Side chains at the interface of a helical minibinder

Our starting design is a 74-residue minibinder with three helices. It sits against a largely helical target, a valyl-tRNA synthetase tRNA-binding arm domain-containing protein from Coprobacillaceae, of which we may be seeing just one domain.

Here is the target: MNIDVKKILDQAKDSYDRYFKDAPKLPENHGQDVVFDKEKMKEIINKKVNQLEGHVNNLNTLKKELEGESATVLNNTFPKDKEEYTKTTVNQMLKDYEEERKRIDDLEKKLDEIKK

And here is the starting design: MSLLERLKREILEDLAQGLGERDRRIRAAEERLLPIADSPEERREAEKVAVQAEGFMRITKEIKEAFRRLVLAA

Here is the predicted structure of the unmutated complex.
């Protein structure tokens, strides 16, 4: 049980580290897609933004579990620092997502300037 | 430098700015939850957070690559 959870989380961490260390910006599609389709790429961006919103909804659910329906967990087990660290971590992720949403909006505006 | 080239440079610099720093913060937060998860409930919560963090990072990367392609094609 605990081994499987750690393995999944370790794999996610390794994927993320690989992305930033060895991930190229364009190569997966550069050689396969000679003709660029701007409208298709915009559609992809919109779909991905919707997926980000799904993750935000999941984090808000986790936050509610930590704060409301999880009162028994808070009462039973945690040193105060561990409990606050978990809540702070989830809240920081939500804040970072909101900052990313703003950056995506700003990028869309800048891209529209280029088209003109 | 033309207006078009300046705007392209600004977008590419914005895409690079903060990508590593924010993603490092998200990864660091995830890494802190796993070591402190001592109960099945805490481990379940840490797993749920890690899945969301991995999704955020992967999807944000895909969005930024899409923007990069749009900028380079313009």
């Amino acid at each position: 049980m605990n081994i499987d959870v750690k393995k999944i989380l370790d794999q996610a961490k390794d994927s993320y580290d690989r992305y930033f260390k060895d991930a190229p910006k364009l190569p997966e599609n550069h050689g396969q897609d000679v003709v660029f389709d701007k409208e298709k790429m915009k559609e992809i961006i919109n779909k991905k933004v919707n997926q980000l919103e799904g993750h935000v909804n999941n984090l808000n659910t986790l936050k509610k579990e930590l704060e409301g329906e999880s009162a028994t967990v808070l009462n039973n087990t945690f040193p105060k620092d561990k409990e606050e660290y978990t809540k702070t971590t989830v809240n920081q992720m939500l804040k970072d997502y909101e900052e990313e949403r703003k950056r995506i909006d700003d990028l869309e505006k800048k891209l529209d300037e280029i088209k003109k | 430098m033309s207006l078009l080239e300046r705007l392209k440079r600004e977008i590419l610099e914005d895409l690079a700015q903060g990508l590593g720093e924010r993603d490092r913060r998200i990864r660091a937060a995830e890494e802190r939850l796993l070591p402190i998860a001592d109960s099945p409930e805490e481990r379940r919560e840490a797993e749920k957070v890690a899945v969301q963090a991995e999704g955020f990072m992967r999807i944000t990367k895909e969005i930024k690559e899409a923007f990069r392609r749009l900028v380079l094609a313009a």

The binder's first helix rests near the target's Ile114, its second runs past the target's Tyr85 and Thr89, and its third lies along a hydrophobic stretch bordered by charges. All the structures and binding effects we'll discuss are a prediction model's educated guesses, and none has been measured. Each candidate is built on the current lead, the best design so far, and compared with it.

1. So here's the deal with the L33F variant: it is predicted to bind worse. The binder's Leu33, on the second helix, nestles against the target's Thr86 and Thr89, and with phenylalanine there the complex can't be placed reliably. The rigid ring may be too bulky for that spot. We keep the starting design.

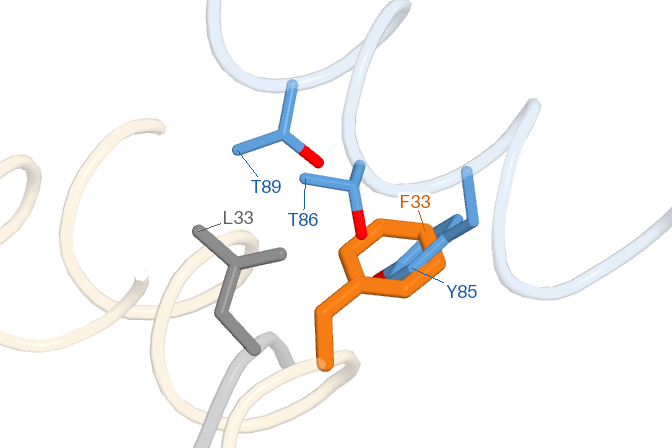
L33F laid onto the earlier pose near the target's Tyr85, Thr86 and Thr89, with the old side chain gray, the new one orange and target residues blue. The close-ups each come from a single predicted structure, whose polar contacts are dashed; the description keeps to bonds found in a majority of the models.

2. Q52L appears inconsequential for predicted binding. On the binder's third helix, Gln52 hydrogen-bonds to the target's His55 and Asn58. Leucine gives up those bonds but lies against both residues and the target's Leu59, so nonpolar contact may make up the difference. We stay with glutamine.

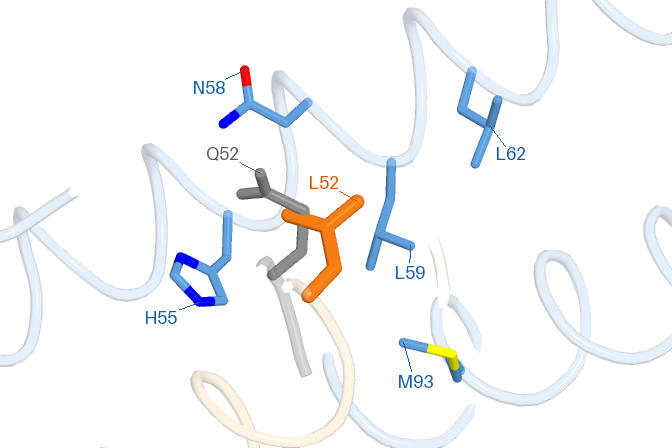
Q52L beside the target's His55, Asn58 and Leu59.

3. It seems from the model that the L4F variant binds about as strongly as the current lead. Leu4, on the binder's first helix, touches the target's Ile114, while phenylalanine finds no lasting partner. That contact probably counts for little, and the lead is unchanged.

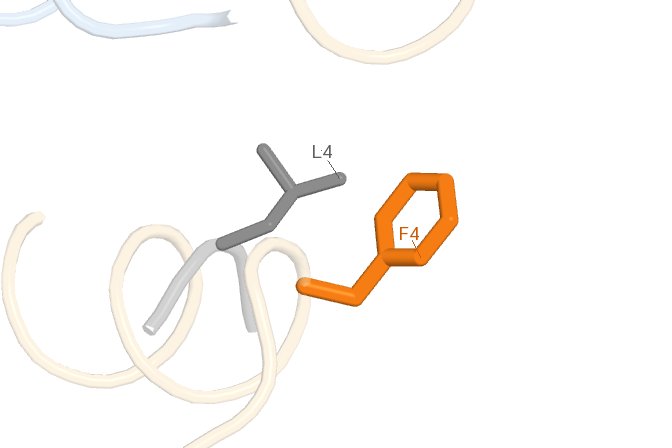
L4F with the old binder laid onto the new pose and no target residue close enough to draw.

4. With F67H installed, we expect a far inferior binder. Phe67, on the binder's third helix, sits among the target's Ile45, Ile104, Leu107, Glu108 and Leu111. With histidine, no dependable pose emerges. A smaller, polar ring is presumably a poor filling for this mostly greasy pocket, so phenylalanine stays.

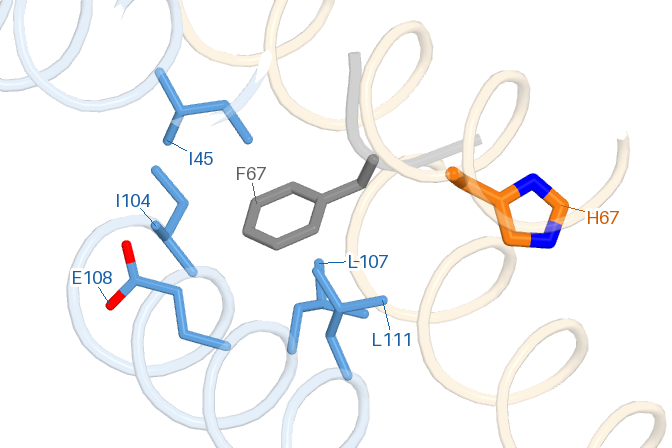
F67H laid onto the earlier pose among the target's Ile45, Ile104, Leu107 and Leu111.

5. Here's the deal with Q52N: its predicted binding is better. Asparagine at binder position 52 keeps glutamine's hydrogen bonds to the target's His55 and Asn58, still touches its Leu59, and now fits against His55 as well. Being one methylene shorter, it may make the same bonds with less flexibility to lose. This candidate becomes the current lead.

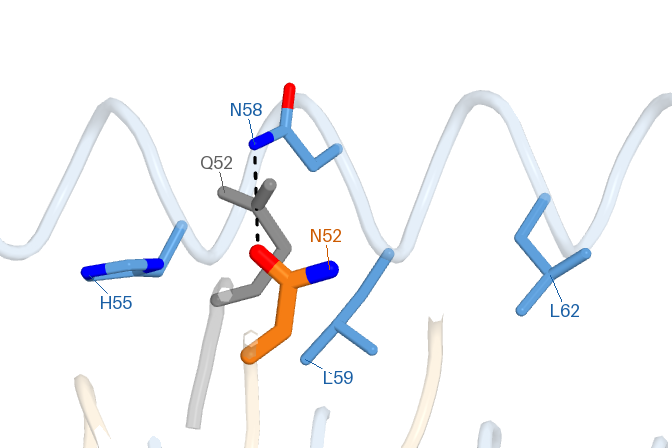
Q52N beside the target's His55, Asn58 and Leu59.

6. L72F appears detrimental to computed binding. Late in the binder's third helix, Leu72 leans on the target's Lys13, whereas phenylalanine meets the target's Leu9. Farther off, the salt bridge from binder Lys48 to target Glu65 disappears, as does the contact of binder Leu15 with target Leu107. Perhaps the larger ring shifts how the binder sits. We keep leucine.

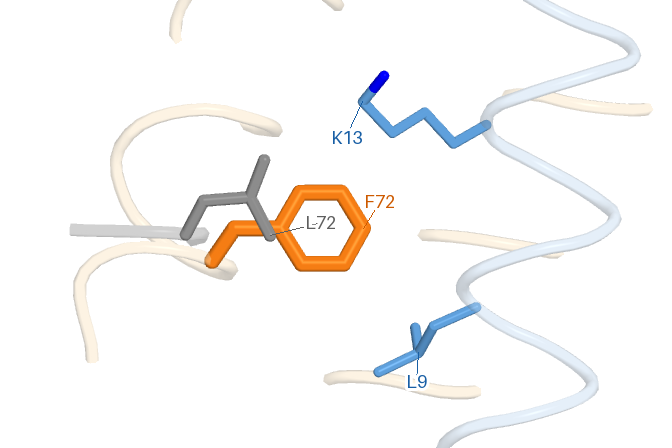
L72F near the target's Leu9 and Lys13.

7. It seems that I59L+E65D is about level with the current lead in predicted strength. Both substitutions are on the binder's third helix. Leucine at 59 touches the target's Lys48, Gln51 and Leu52, just as isoleucine does. Aspartate at 65 trades glutamate's contacts around the target's Tyr16, Asp17 and Leu26 for a hydrogen bond to the Leu26 backbone. Both are chemically conservative, and neither is carried forward.

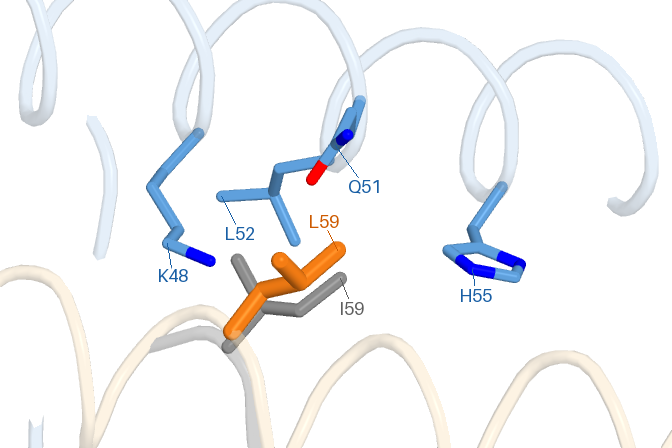
I59L against the target's Lys48, Gln51 and Leu52.

8. With R68D installed, the design is predicted to be a far inferior binder. Arg68, on the binder's third helix, lies against the target's Tyr16 and forms a salt bridge with its Asp17, though the target's positive Lys13 is also near. The aspartate variant has no trustworthy pose. A short acid would likely lose the tyrosine contact and repel Asp17, so we keep arginine.

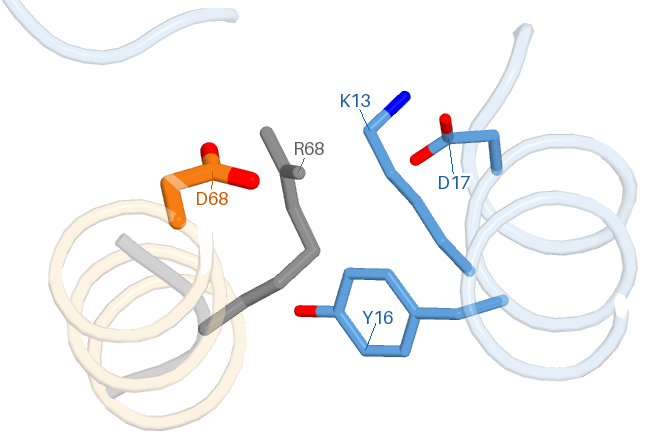
R68D laid onto the earlier pose near the target's Lys13, Tyr16 and Asp17.

9. So here's the deal with E45I+K48R: in the model, it binds better. Early in the binder's third helix, Glu45 sits close to another negative charge, the target's Glu65. Isoleucine removes that pairing and contacts the target's Leu62. Arginine at 48 keeps lysine's salt bridge to target Glu65 and also reaches Leu62. Less repulsion and more nonpolar contact could both help, but we can't divide the credit. Both substitutions join the current lead.

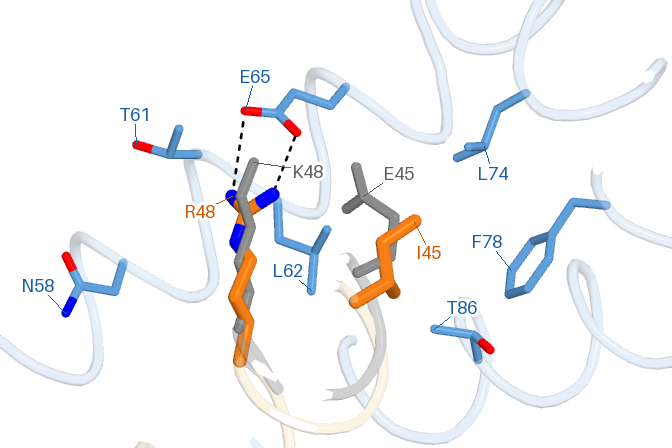
E45I+K48R near the target's Leu62, Glu65 and Phe78.

10. E65D+A73P appears harmful to predicted binding. On the binder's third helix, position 65 loses the target's Leu26 and only grazes its Phe20, while position 73 moves from the target's Phe36 to its Gln32. Proline may distort the end of the helix, but neither substitution is tested alone, so the cause stays open. We take neither.

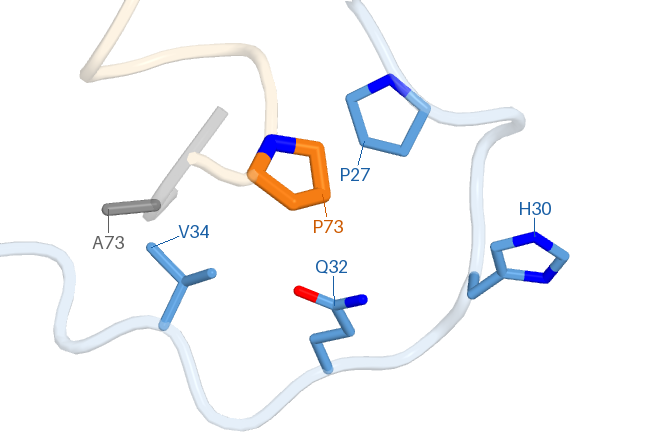
A73P near the target's Pro27, His30, Gln32 and Val34, with the old binder laid onto the new pose.

11. It seems from the prediction that A74G binds less strongly than the current lead. The binder's last residue, Ala74, lies just beyond the helix and only brushes the target's Ile114, and glycine just skims the target's Lys115. Contacts this faint don't explain the result, although glycine might fray the helix end. Alanine stays.

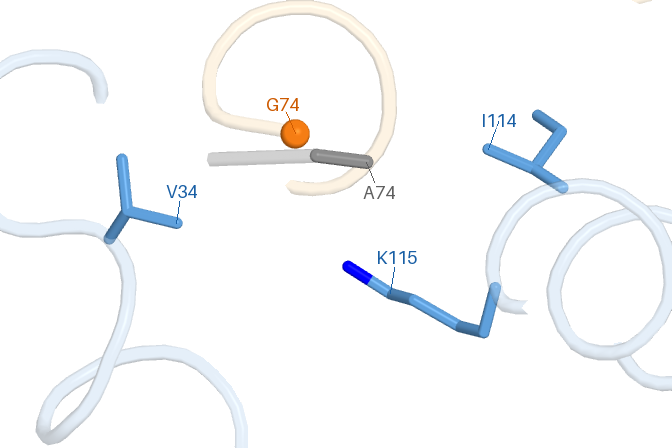
A74G near the target's Val34, Ile114 and Lys115.

12. With P35E installed, we expect a superior binder. Pro35, in the binder's second helix, has no consistent contact with the target, while glutamate rests against the target's Val5. The gain could come from that contact, or from restoring the backbone NH that proline lacks and so steadying the helix. This is now the current lead.

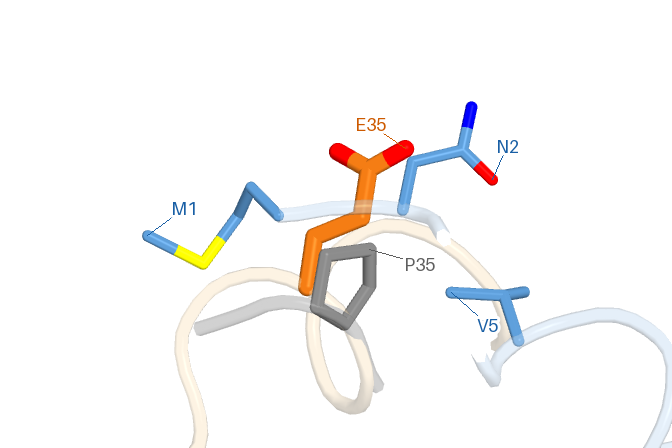
P35E near the target's Met1, Asn2 and Val5, with the old binder laid onto the new pose.

13. Here's the deal with L33N+K64Q: computed binding is about the same. On the binder's second helix, asparagine keeps leucine's contact with the target's Tyr85 and replaces packing against its Thr86 and Thr89 with hydrogen bonds. On the third, binder Lys64 sits near the like-charged target Arg103, and glutamine hydrogen-bonds to it instead. The two may each be neutral, or they may cancel. The lead stands.

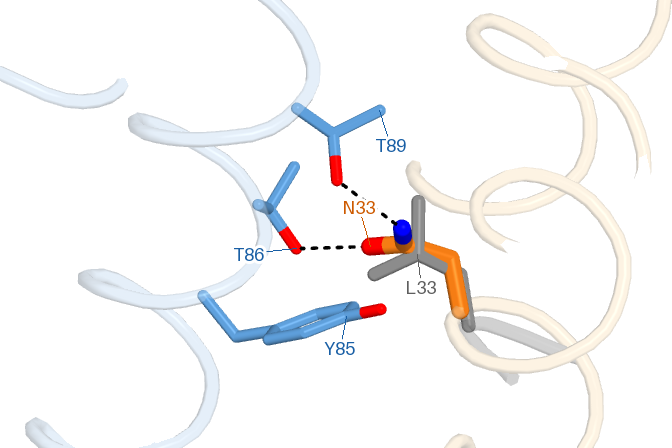
L33N beside the target's Tyr85, Thr86 and Thr89.

14. R48F appears to make little difference to modelled binding. This third-helix position on the binder loses its salt bridge to the target's Glu65, but the ring stays against the target's Leu62 and adds its Asn58. Packing can apparently stand in for the charge pair here. We keep arginine.

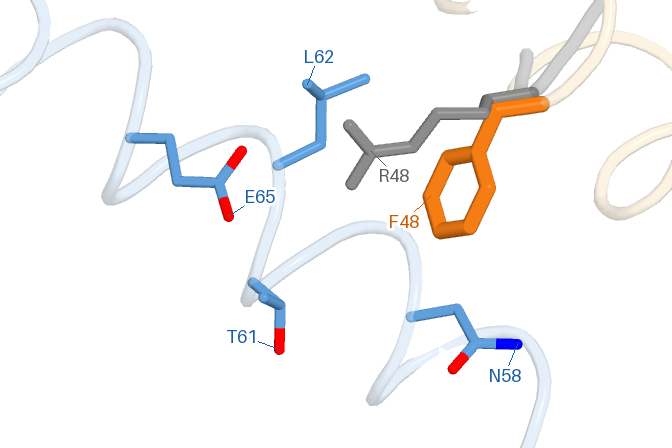
R48F near the target's Asn58, Leu62 and Glu65.

15. It seems that A53F roughly matches the current lead in predicted affinity. Ala53, on the binder's third helix, touches the target's Met93, and phenylalanine also reaches its Leu59 and Thr89. Meanwhile binder Val49 loses Met93 and other neighbors change partners, so the ring may mostly redistribute the packing. It isn't carried forward.

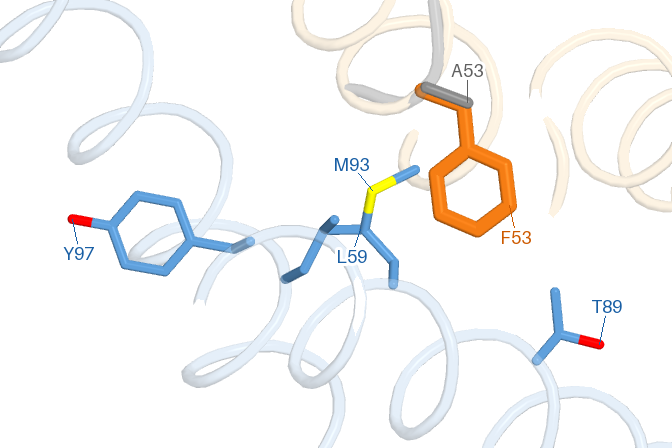
A53F among the target's Leu59, Thr89 and Met93.

16. With E30I installed, we expect an equivalent binder. Glu30, on the binder's second helix, touches the target's Leu9, and so does isoleucine. Making this contact more hydrophobic brings no evident reward, and the lead is unchanged.

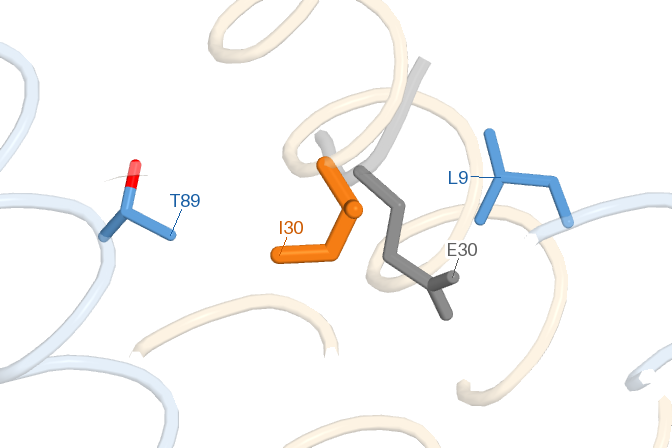
E30I near the target's Leu9 and Thr89.

17. So here's the deal with E30W: it is predicted to bind about the same. Tryptophan at this second-helix position gives up the target's Leu9 without settling on another partner, and binder Leu34 loses the target's Ile8 and Leu9. Together with the isoleucine result, this suggests that binder position 30 contributes little. Glutamate stays.

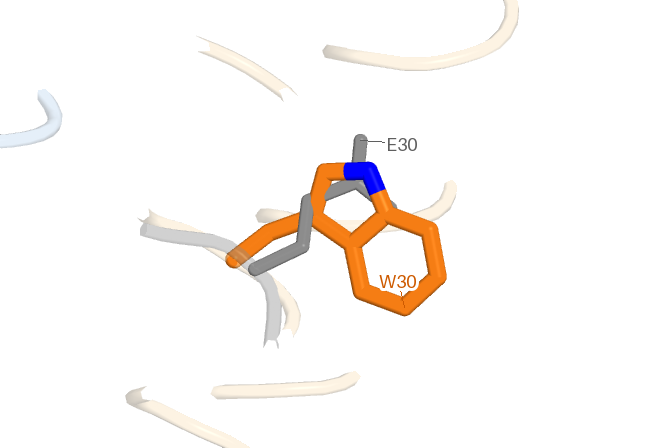
E30W with the old binder laid onto the new pose and no target residue near enough to show.

18. E62L appears inconsequential for computed binding. Glu62, on the binder's third helix, lies along the target's Lys48 and forms a salt bridge with it. Leucine keeps the packing, loses the charge pair and picks up the target's Pro24, which looks like an even trade. We leave the lead as it is.

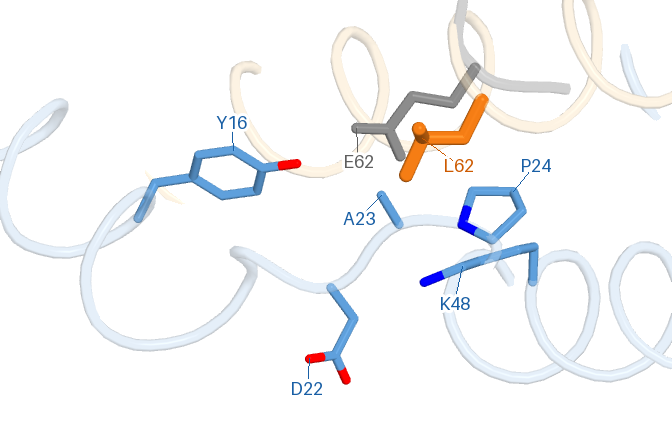
E62L near the target's Tyr16, Pro24 and Lys48.

The best design overall is candidate 12, which carries P35E+E45I+K48R+Q52N and is predicted to bind far better than the starting design.

Here is its sequence: MSLLERLKREILEDLAQGLGERDRRIRAAEERLLEIADSPEERRIAERVAVNAEGFMRITKEIKEAFRRLVLAA

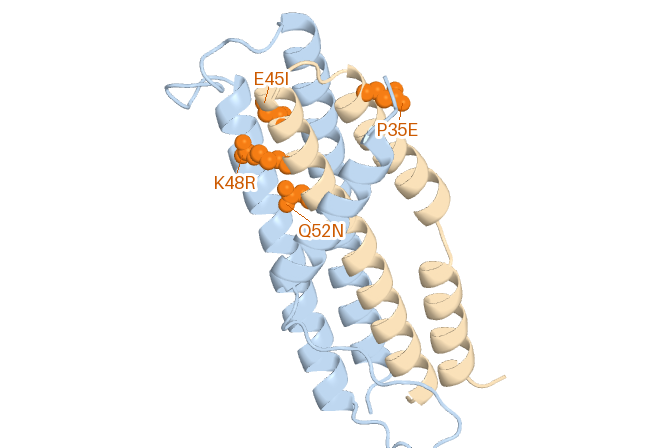
The whole final complex, with the target pale blue, the binder pale orange and the side chains that differ from the start as orange spheres.

So what does this target want? The predictions favor a binder whose third helix carries most of the interface. Binder Phe67 fills the hydrophobic pocket around the target's Ile45, Ile104, Leu107 and Leu111, and the binder's Phe56, Ile59, Ile63 and Leu70 extend that nonpolar face. Arginine is strongly favored over aspartate at binder position 68, perhaps because of the target's Asp17, though that salt bridge isn't a steady feature of the final complex.

The predictions also favor a short amide at binder position 52, facing the target's His55 and Asn58, and glutamate over proline at binder position 35. Near the target's Leu62 and Glu65, they favor the binder's Ile45 and Arg48 as a pair, with phenylalanine doing about as well at 48. Binder positions 4, 30, 53 and 62 tolerate the hydrophobic replacements tried, without gaining from them.

What the predictions disfavor most in the binder is a polar ring at 67 or a short acid at 68. They also count against phenylalanine in place of leucine at 33 or 72, glycine at 74, and aspartate at 65 combined with proline at 73.